# Fitting an antibody to a basic patch on a ParE-like toxin

How does an antibody grip a surface crowded with lysines and arginines? Their flexible, charged side chains are comfortable in water, and burying them without partners is costly. That is the problem at this site on a bacterial ParE-like toxin domain-containing protein.

Target: MICGQAGVAIYKASHTFWACYRKLPRNIQQLADKKFELLKQNPRHPSLRLKKTGSHWAARINRDYRALAIEDGDMLIWVWIGKHDEYTRRLG

Starting Fv: VH: EVQLVESGGGLVQPGGSLRLSCAASGFTYDDILMHWVRQAPGKGLEWVASIDTENGDTSYADSVKGRFTISADTSKNTAYLQMNSLRAEDTAVYYCAREDDDPDSDSTWMAYWGQGTLVTVSS VL: DIQMTQSPSSLSASVGDRVTITCRASQSISNYLAWYQQKPGKAPKLLIYSASTLQSGVPSRFSGSRSGTDFTLTISSLQPEDFATYYCQQSNSIRRTFGQGTKVEIK

Structure prediction before any mutation:
Amino acid sequence: MICGQAGVAIYKASHTFWACYRKLPRNIQQLADKKFELLKQNPRHPSLRLKKTGSHWAARINRDYRALAIEDGDMLIWVWIGKHDEYTRRLG
Amino acid sequence: EVQLVESGGGLVQPGGSLRLSCAASGFTYDDILMHWVRQAPGKGLEWVASIDTENGDTSYADSVKGRFTISADTSKNTAYLQMNSLRAEDTAVYYCAREDDDPDSDSTWMAYWGQGTLVTVSS
Amino acid sequence: DIQMTQSPSSLSASVGDRVTITCRASQSISNYLAWYQQKPGKAPKLLIYSASTLQSGVPSRFSGSRSGTDFTLTISSLQPEDFATYYCQQSNSIRRTFGQGTKVEIK
């Protein structure tokens, strides 16, 4: 689970995540790639703003984009990435 | 135009309490990281506390943990720093600052600062 | 905490001089480093973020660079409005830390 207490945290991305990812503008795809590398190395890095919100975990890509994950055992499975407006509705 | 205005500073005795406010205009406190940063007279800048106004997460410097509480009220577009058990070494100008990023960067920085409010802890 | 060691603590310079201020991080912080300018009685003002990216509205005489954990702020030709105190700040950790400051004074 996510804590990174013993080192690199365990993360996967689902088929539905990649479907959402492929719809993103290229610059957002590149930023998301950087953010997920950062997440693997330091899940507490301040630019990620990683937090459990209800049944999901959320990470900030930038002010306009978010990503959502669910827990599966000790692992996060990223299931969605997209615009902040839809993120708000999904948690809402 | 983005503006931050601190208030609530003043003279207080050691052991006392004070609440600082940081009122914002030109943006809302619903999706930002806010900081309190202090500067003792003639000294450098020291980060004090942060709050993520979207998810409520807070962080504190060791020097204030357990004594200070940062909070935000998005309906009033205002952040707060509740300072308890004040000590002489807490004497400083307290700034609030808004952290920012841009769509092409994984970096963050304190882009906007208030004018500061002076807290003096003295008998 | 990540310590930021800034040097010099003060310097005297004349208008037109090239000024260099350095900041060393106690561990790797990648490029998560900002530079701020502060004038007496005023709040800090952001100059540079991501180690080398100039903030909008900041004159091009300011520049930043990184070599490993060493960071440099350069003012290519000092102007009268540049006499101030300069701080570096790391944002690689939730617990931000600032350098102790460098006061640039008129000679």

Structures and outcomes here are computed rather than measured, so every binding effect is a prediction. Antibody residues carry HC (heavy chain) or LC (light chain) and are numbered sequentially along each chain; unprefixed residues are the target's.

## 1. HC Y29L, LC I94R

HC Y29 has no consistent target contact, while LC I94 rests against P46. The double swap is predicted to outperform the starting design in binding and is carried forward. LC R94 still meets P46 and adds a hydrogen bond to the L50 backbone. Arginine's reach plausibly helps, though HC L29 could contribute indirectly.

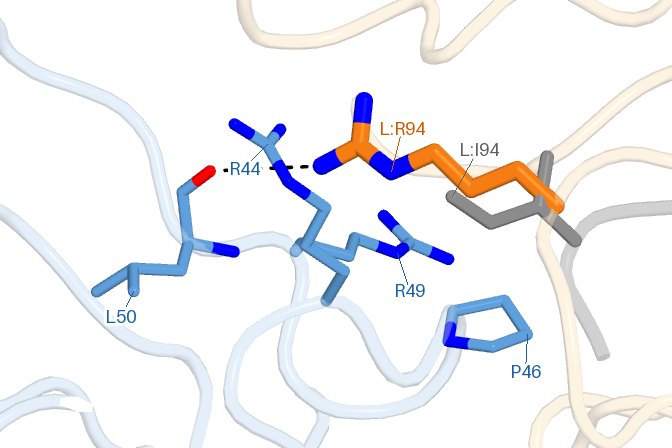
LC I94R beside R44, P46, R49 and L50, with the old side chain gray, the new one orange and target residues blue. In every panel, a dashed line is a polar contact in that particular model; the discussion ignores those that don't recur across predictions.

## 2. HC L33D, HC D104G

HC L33 leans on R49, and HC D104 grazes L31. This variant is expected to bind less tightly than the best design so far. HC D33 forms a salt bridge with R49, and HC G104 brushes N62. The bridge may not repay the lost packing, or glycine may loosen CDR-H3.

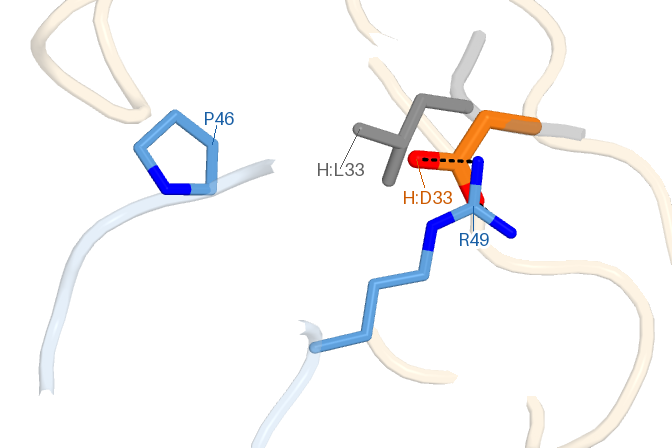
HC L33D with P46 and R49.

## 3. HC N55Y, HC S105T, LC S93V, LC R94A

HC N55 holds K51 through packing and a backbone hydrogen bond, and LC R94 engages P46 and L50. HC S105 skims L31, as LC S93 does P46. The computed verdict is greatly reduced binding. No reliable pose emerges, so blaming the loss of the K51 and L50 contacts is conjecture.

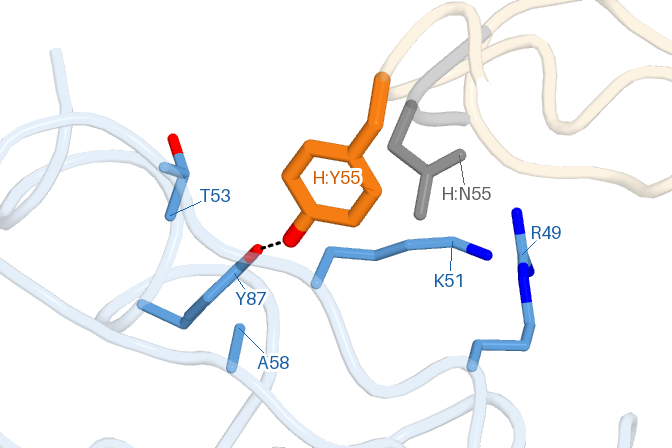
HC N55Y with R49, K51 and Y87.

## 4. HC D52E, HC N55W, HC D101Q, HC S105Q

HC D52 pairs with R49, HC N55 holds K51, HC D101 pairs with R60 and lies against R63, and HC S105 grazes L31. These swaps render the modelled antibody far less sticky. Its placement is uncertain, but neutralizing the partner of R60 is one plausible cost.

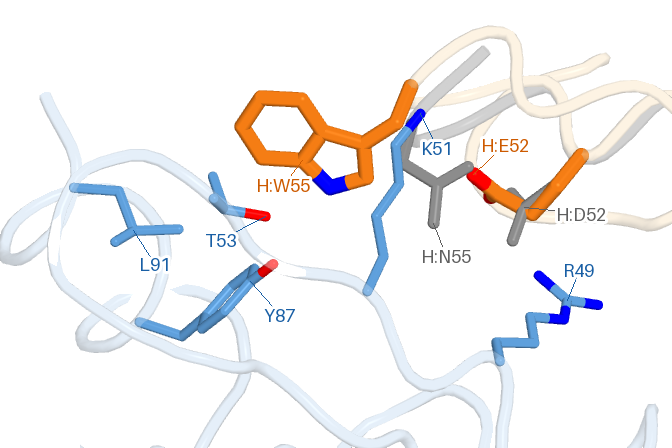
HC N55W and HC D52E, laid onto the earlier pose, with R49, K51 and Y87.

## 5. HC D52W, HC D57Q, LC Y32Q

HC D52 bridges to R49, HC D57 rests on K51, and LC Y32 covers L38 and H45. Applied to the best design so far, the swaps strongly disfavor predicted binding. There is no dependable complex to inspect, though shedding two acids and the tyrosine ring could weaken both charge pairing and packing.

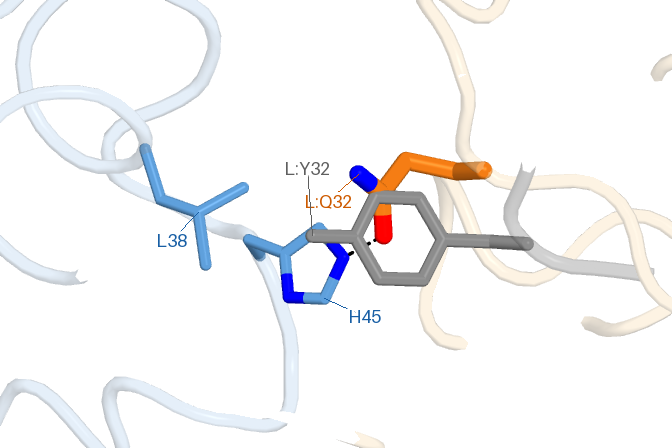
LC Y32Q with L38 and H45.

## 6. HC I32V, HC L33E, HC D106P, HC T108I

HC I32 brushes R49 while HC L33 presses against it; HC D106 pairs with K34, and HC T108 sits on S47. This antibody is predicted to underperform the best design so far. HC V32 still brushes R49, HC E33 bridges to it, HC P106 meets K35, and HC I108 covers P46 and S47. LC R94 loses its P46 packing, but these mostly reasonable contacts do not clearly explain the decline.

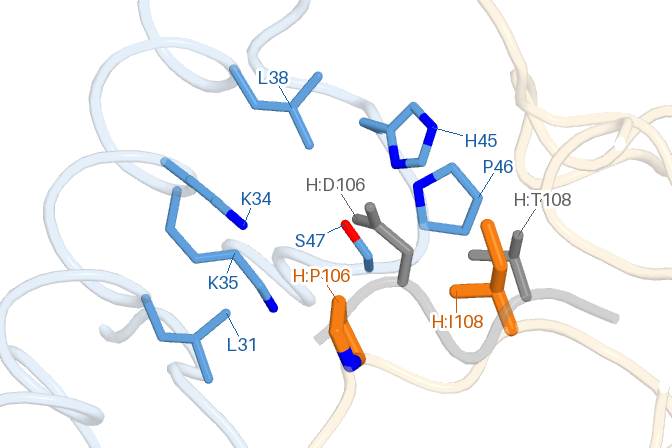
HC D106P and HC T108I with K34, K35, P46 and S47.

## 7. HC L33Y, HC D101R, HC S105I, LC N92T

HC L33 contacts R49, and HC D101 engages R60 and R63. HC S105 only skims L31, as LC N92 does N42, H45 and P46. The variant is expected to bind much less tightly. It finds no convincing pose; replacing an acid with arginine beside two target arginines suggests repulsion.

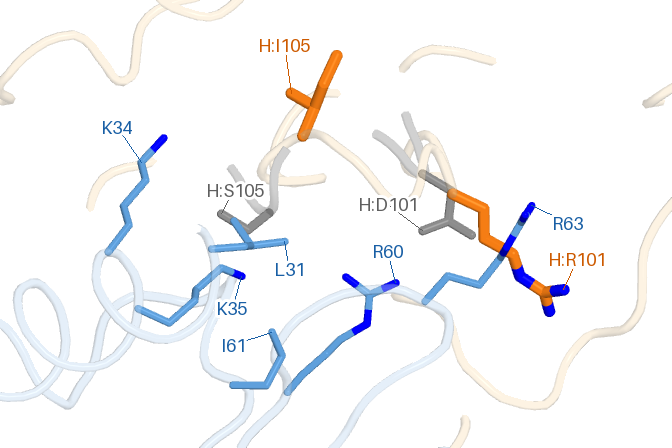
HC S105I and HC D101R with L31, R60 and R63.

## 8. HC I32V, HC T108F, LC N31S, LC S91L

Design 1 remains the base. HC T108 sits on S47, HC I32 grazes R49, LC S91 grazes H45 and P46, and LC N31 has no lasting contact. The computed verdict is improved binding, and all four swaps are kept.

HC F108 spreads across H45, P46 and S47, while contacts at the other swapped positions are unchanged. Elsewhere, HC E99 gains a salt bridge to R49 and HC D106 a backbone hydrogen bond to S47. LC Y32 loses its packing with L38, as do LC R94 and LC R96 with P46. Aromatic rings suit proline and histidine surfaces, so phenylalanine is the likeliest contributor, though it is not tested alone.

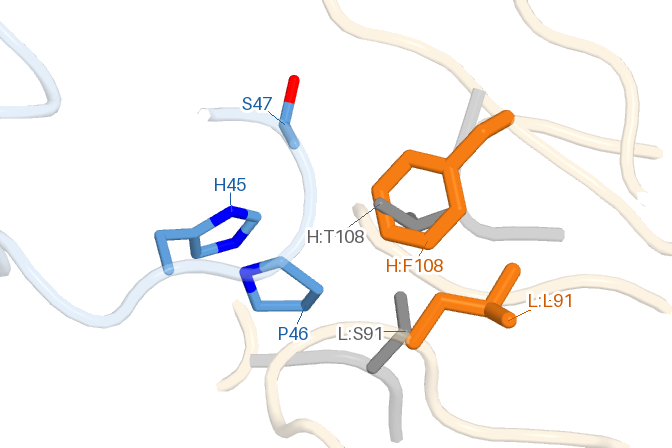
HC T108F and LC S91L with H45, P46 and S47.

## 9. HC F108H, LC N92H

HC F108 covers H45, P46 and S47, and LC N92 now hydrogen-bonds to H45. The two histidines render the modelled antibody much less sticky than the best design so far. No trustworthy pose results. A smaller, more polar ring may cover the patch poorly, or the H45 bond may be lost.

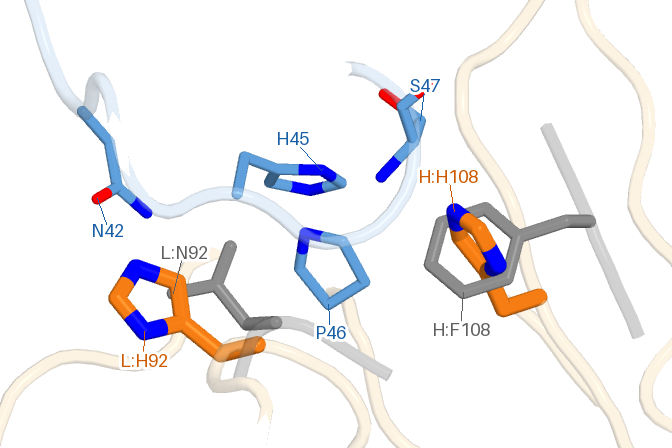
HC F108H and LC N92H with N42, H45, P46 and S47.

## 10. HC E54L, HC F108I, LC R96N

HC E54 pairs with R66 and both packs against and hydrogen-bonds to H84. HC F108 spans H45 to S47, and LC R96 brushes P46. Together, the swaps disfavor predicted binding.

HC L54 lies against K51, HC I108 reaches only S47, and LC N96 makes no stable contact. Neighboring acids rearrange: HC D52 gains a bridge to K51, and HC E99 takes over R60 from HC D101. That apparently fails to offset the lost glutamate contacts and narrower packing.

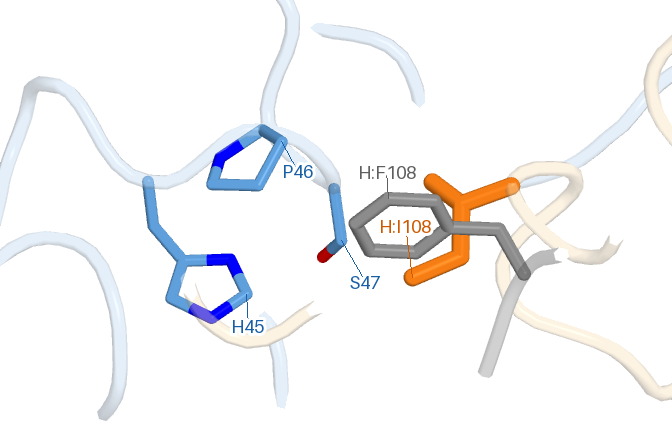
HC F108I with H45, P46 and S47.

## 11. HC D52S, HC S105G, LC L91A

All three make only glancing contacts: HC D52 with R49, HC S105 with L31, and LC L91 with H45 and P46. The variant is predicted to fall far short of the best design so far. It cannot be placed reliably, and such light contacts hardly explain the drop; charge or loop shape may matter.

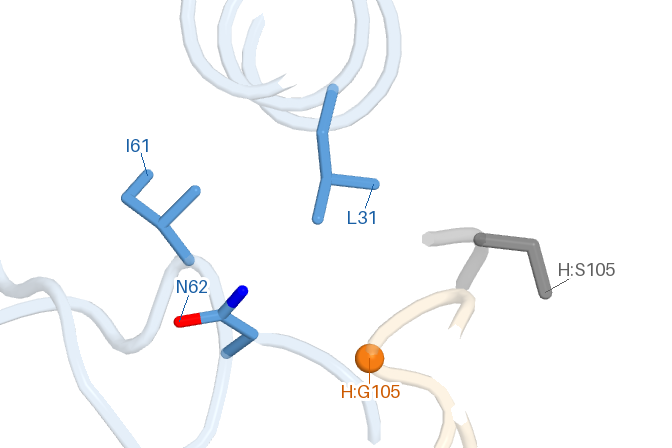
HC S105G, laid onto the earlier pose, with L31, I61 and N62.

## 12. HC L33E, HC D100E, HC D106P

HC L33 leans on R49, and HC D100 has no regular target partner. HC D106 lies against K34 and K35, with a salt bridge to K34 and a backbone hydrogen bond to S47. This variant is expected to bind more tightly and becomes the best design so far.

HC E33 bridges to R49, HC P106 rests on L31 and K34 while keeping the S47 bond, and HC E100 stays unengaged. HC D31 loses its R60 bridge, HC D101 its R63 backbone bond, and HC F108 its H45 packing. Charge pairing and a stiffer loop may outweigh those losses. Since HC L33E and HC D106P also appear in design 6, any benefit seems to depend on context, perhaps on HC F108.

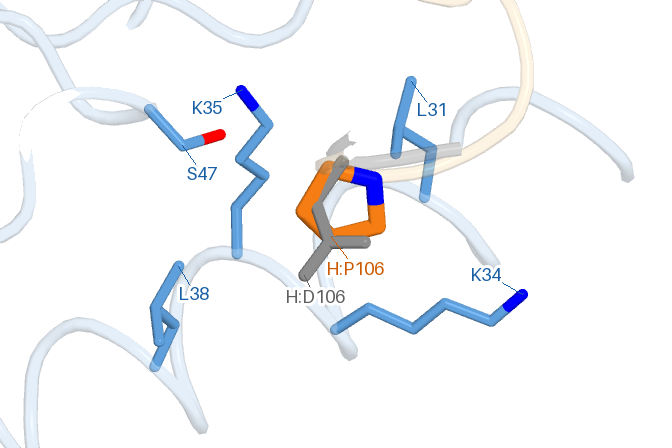
HC D106P with L31, K34, K35 and S47.

## 13. HC E99I, HC D101E, LC Y32N, LC N92W

HC E99 pairs with R49 and HC D101 with R60; LC Y32 covers L38 and H45, and LC N92 hydrogen-bonds to H45. The computed verdict is sharply reduced binding.

New contacts abound: HC E101 bridges K35 and R60, HC D31 bridges R49 and R60, LC N32 bonds to H45, and LC W92 spans L38, Q41, N42 and H45. However, HC I99 leaves R49, and the backbone bonds from HC P103 to N62 and HC P106 to S47 disappear. The seating of CDR-H3 may matter more than added contacts.

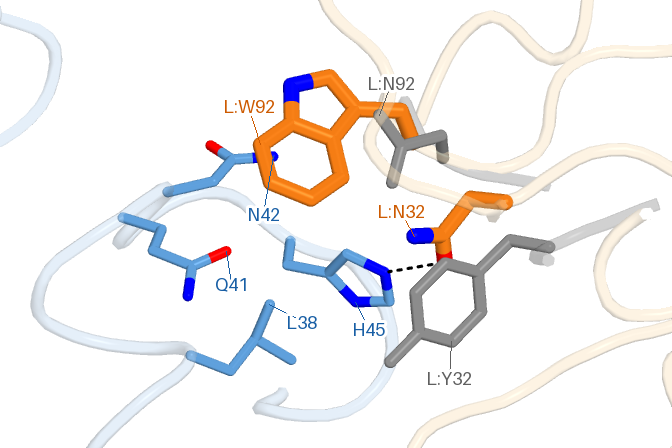
LC N92W and LC Y32N with L38, Q41, N42 and H45.

## 14. HC V32Y, HC F108K

HC V32 grazes R49, and HC F108 rests on P46 and S47. The pair of swaps leaves the modelled antibody far less sticky, with no well-defined pose. Lysine trades ring packing for positive charge near a basic surface, a likely penalty, though tyrosine could also distort CDR-H1.

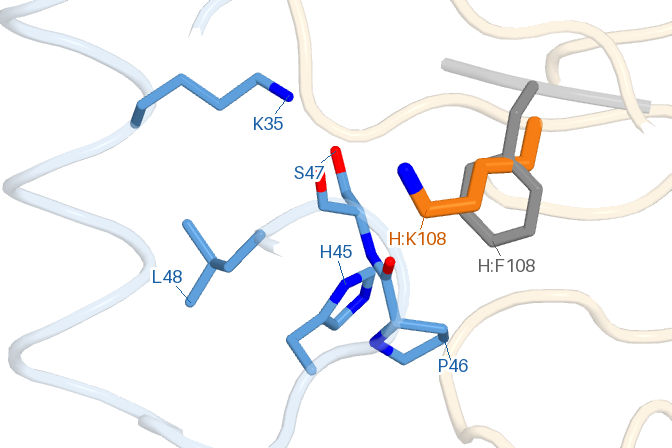
HC F108K, laid onto the earlier pose, with K35, H45, P46 and S47.

## 15. HC D52T, HC D104S

HC D52 skims R49, while HC D104 skims N27, L31 and K34. Applied to the best design so far, these swaps strongly disfavor predicted binding. The complex is too uncertain to read, but either acid may supply longer-range attraction without a close partner.

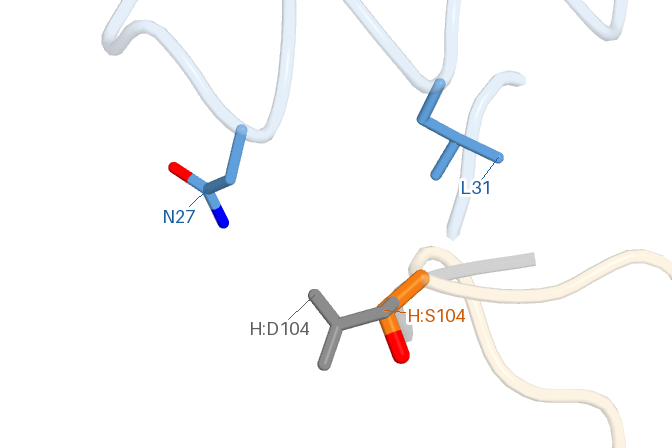
HC D104S, laid onto the earlier pose, with N27 and L31.

## 16. LC Y32L, LC R94L

LC Y32 covers L38 and H45, and LC R94 now sits near the like-charged R44. The double leucine variant is predicted to underperform the best design so far by a wide margin. No credible pose forms. Any relief of repulsion seems outweighed by losing the tyrosine, the arginine or both.

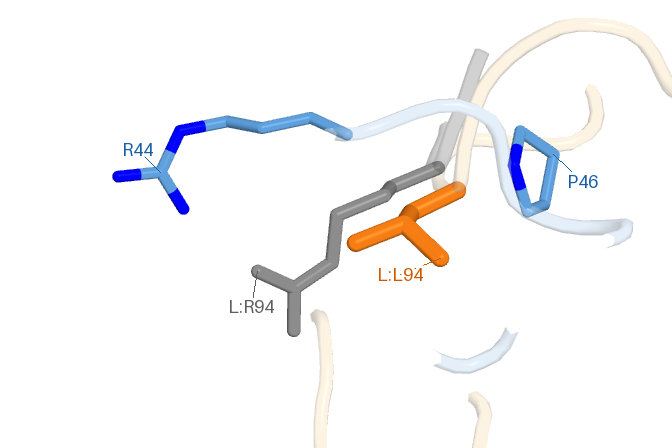
LC R94L, laid onto the earlier pose, with R44 and P46.

## What this target wants

Design 12 is the overall best, with a confidently modelled interface and far better predicted binding than the start. It carries HC Y29L, HC I32V, HC L33E, HC D100E, HC D106P, HC T108F, LC N31S, LC S91L and LC I94R.

Final Fv: VH: EVQLVESGGGLVQPGGSLRLSCAASGFTLDDVEMHWVRQAPGKGLEWVASIDTENGDTSYADSVKGRFTISADTSKNTAYLQMNSLRAEDTAVYYCAREEDDPDSPSFWMAYWGQGTLVTVSS VL: DIQMTQSPSSLSASVGDRVTITCRASQSISSYLAWYQQKPGKAPKLLIYSASTLQSGVPSRFSGSRSGTDFTLTISSLQPEDFATYYCQQLNSRRRTFGQGTKVEIK

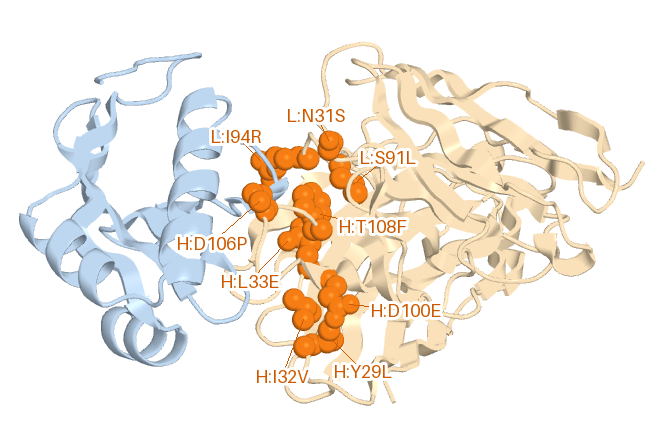
The final complex, target pale blue and antibody pale orange, with side chains that differ from the start as orange spheres.

The predictions favor acids facing the basic residues: HC E33 and HC E99 at R49, HC D101 at R60, HC E54 at R66 and H84, and HC D57 at K51, alongside HC N55. They favor rings for packing, with HC F108 over P46 and S47, HC P106 against L31 and K34, and LC Y32 over L38 and H45. Hydrogen bonds from LC N92 to H45 and from the CDR-H3 backbone to N62 and S47 complete the interface.

Because every design changes several residues, these preferences remain inferences. The predictions argue against removing acids, even the lightly engaged HC D52, placing positive charge at HC 101 or HC 108, introducing glycine at the CDR-H3 tip, or giving up the aromatic contacts.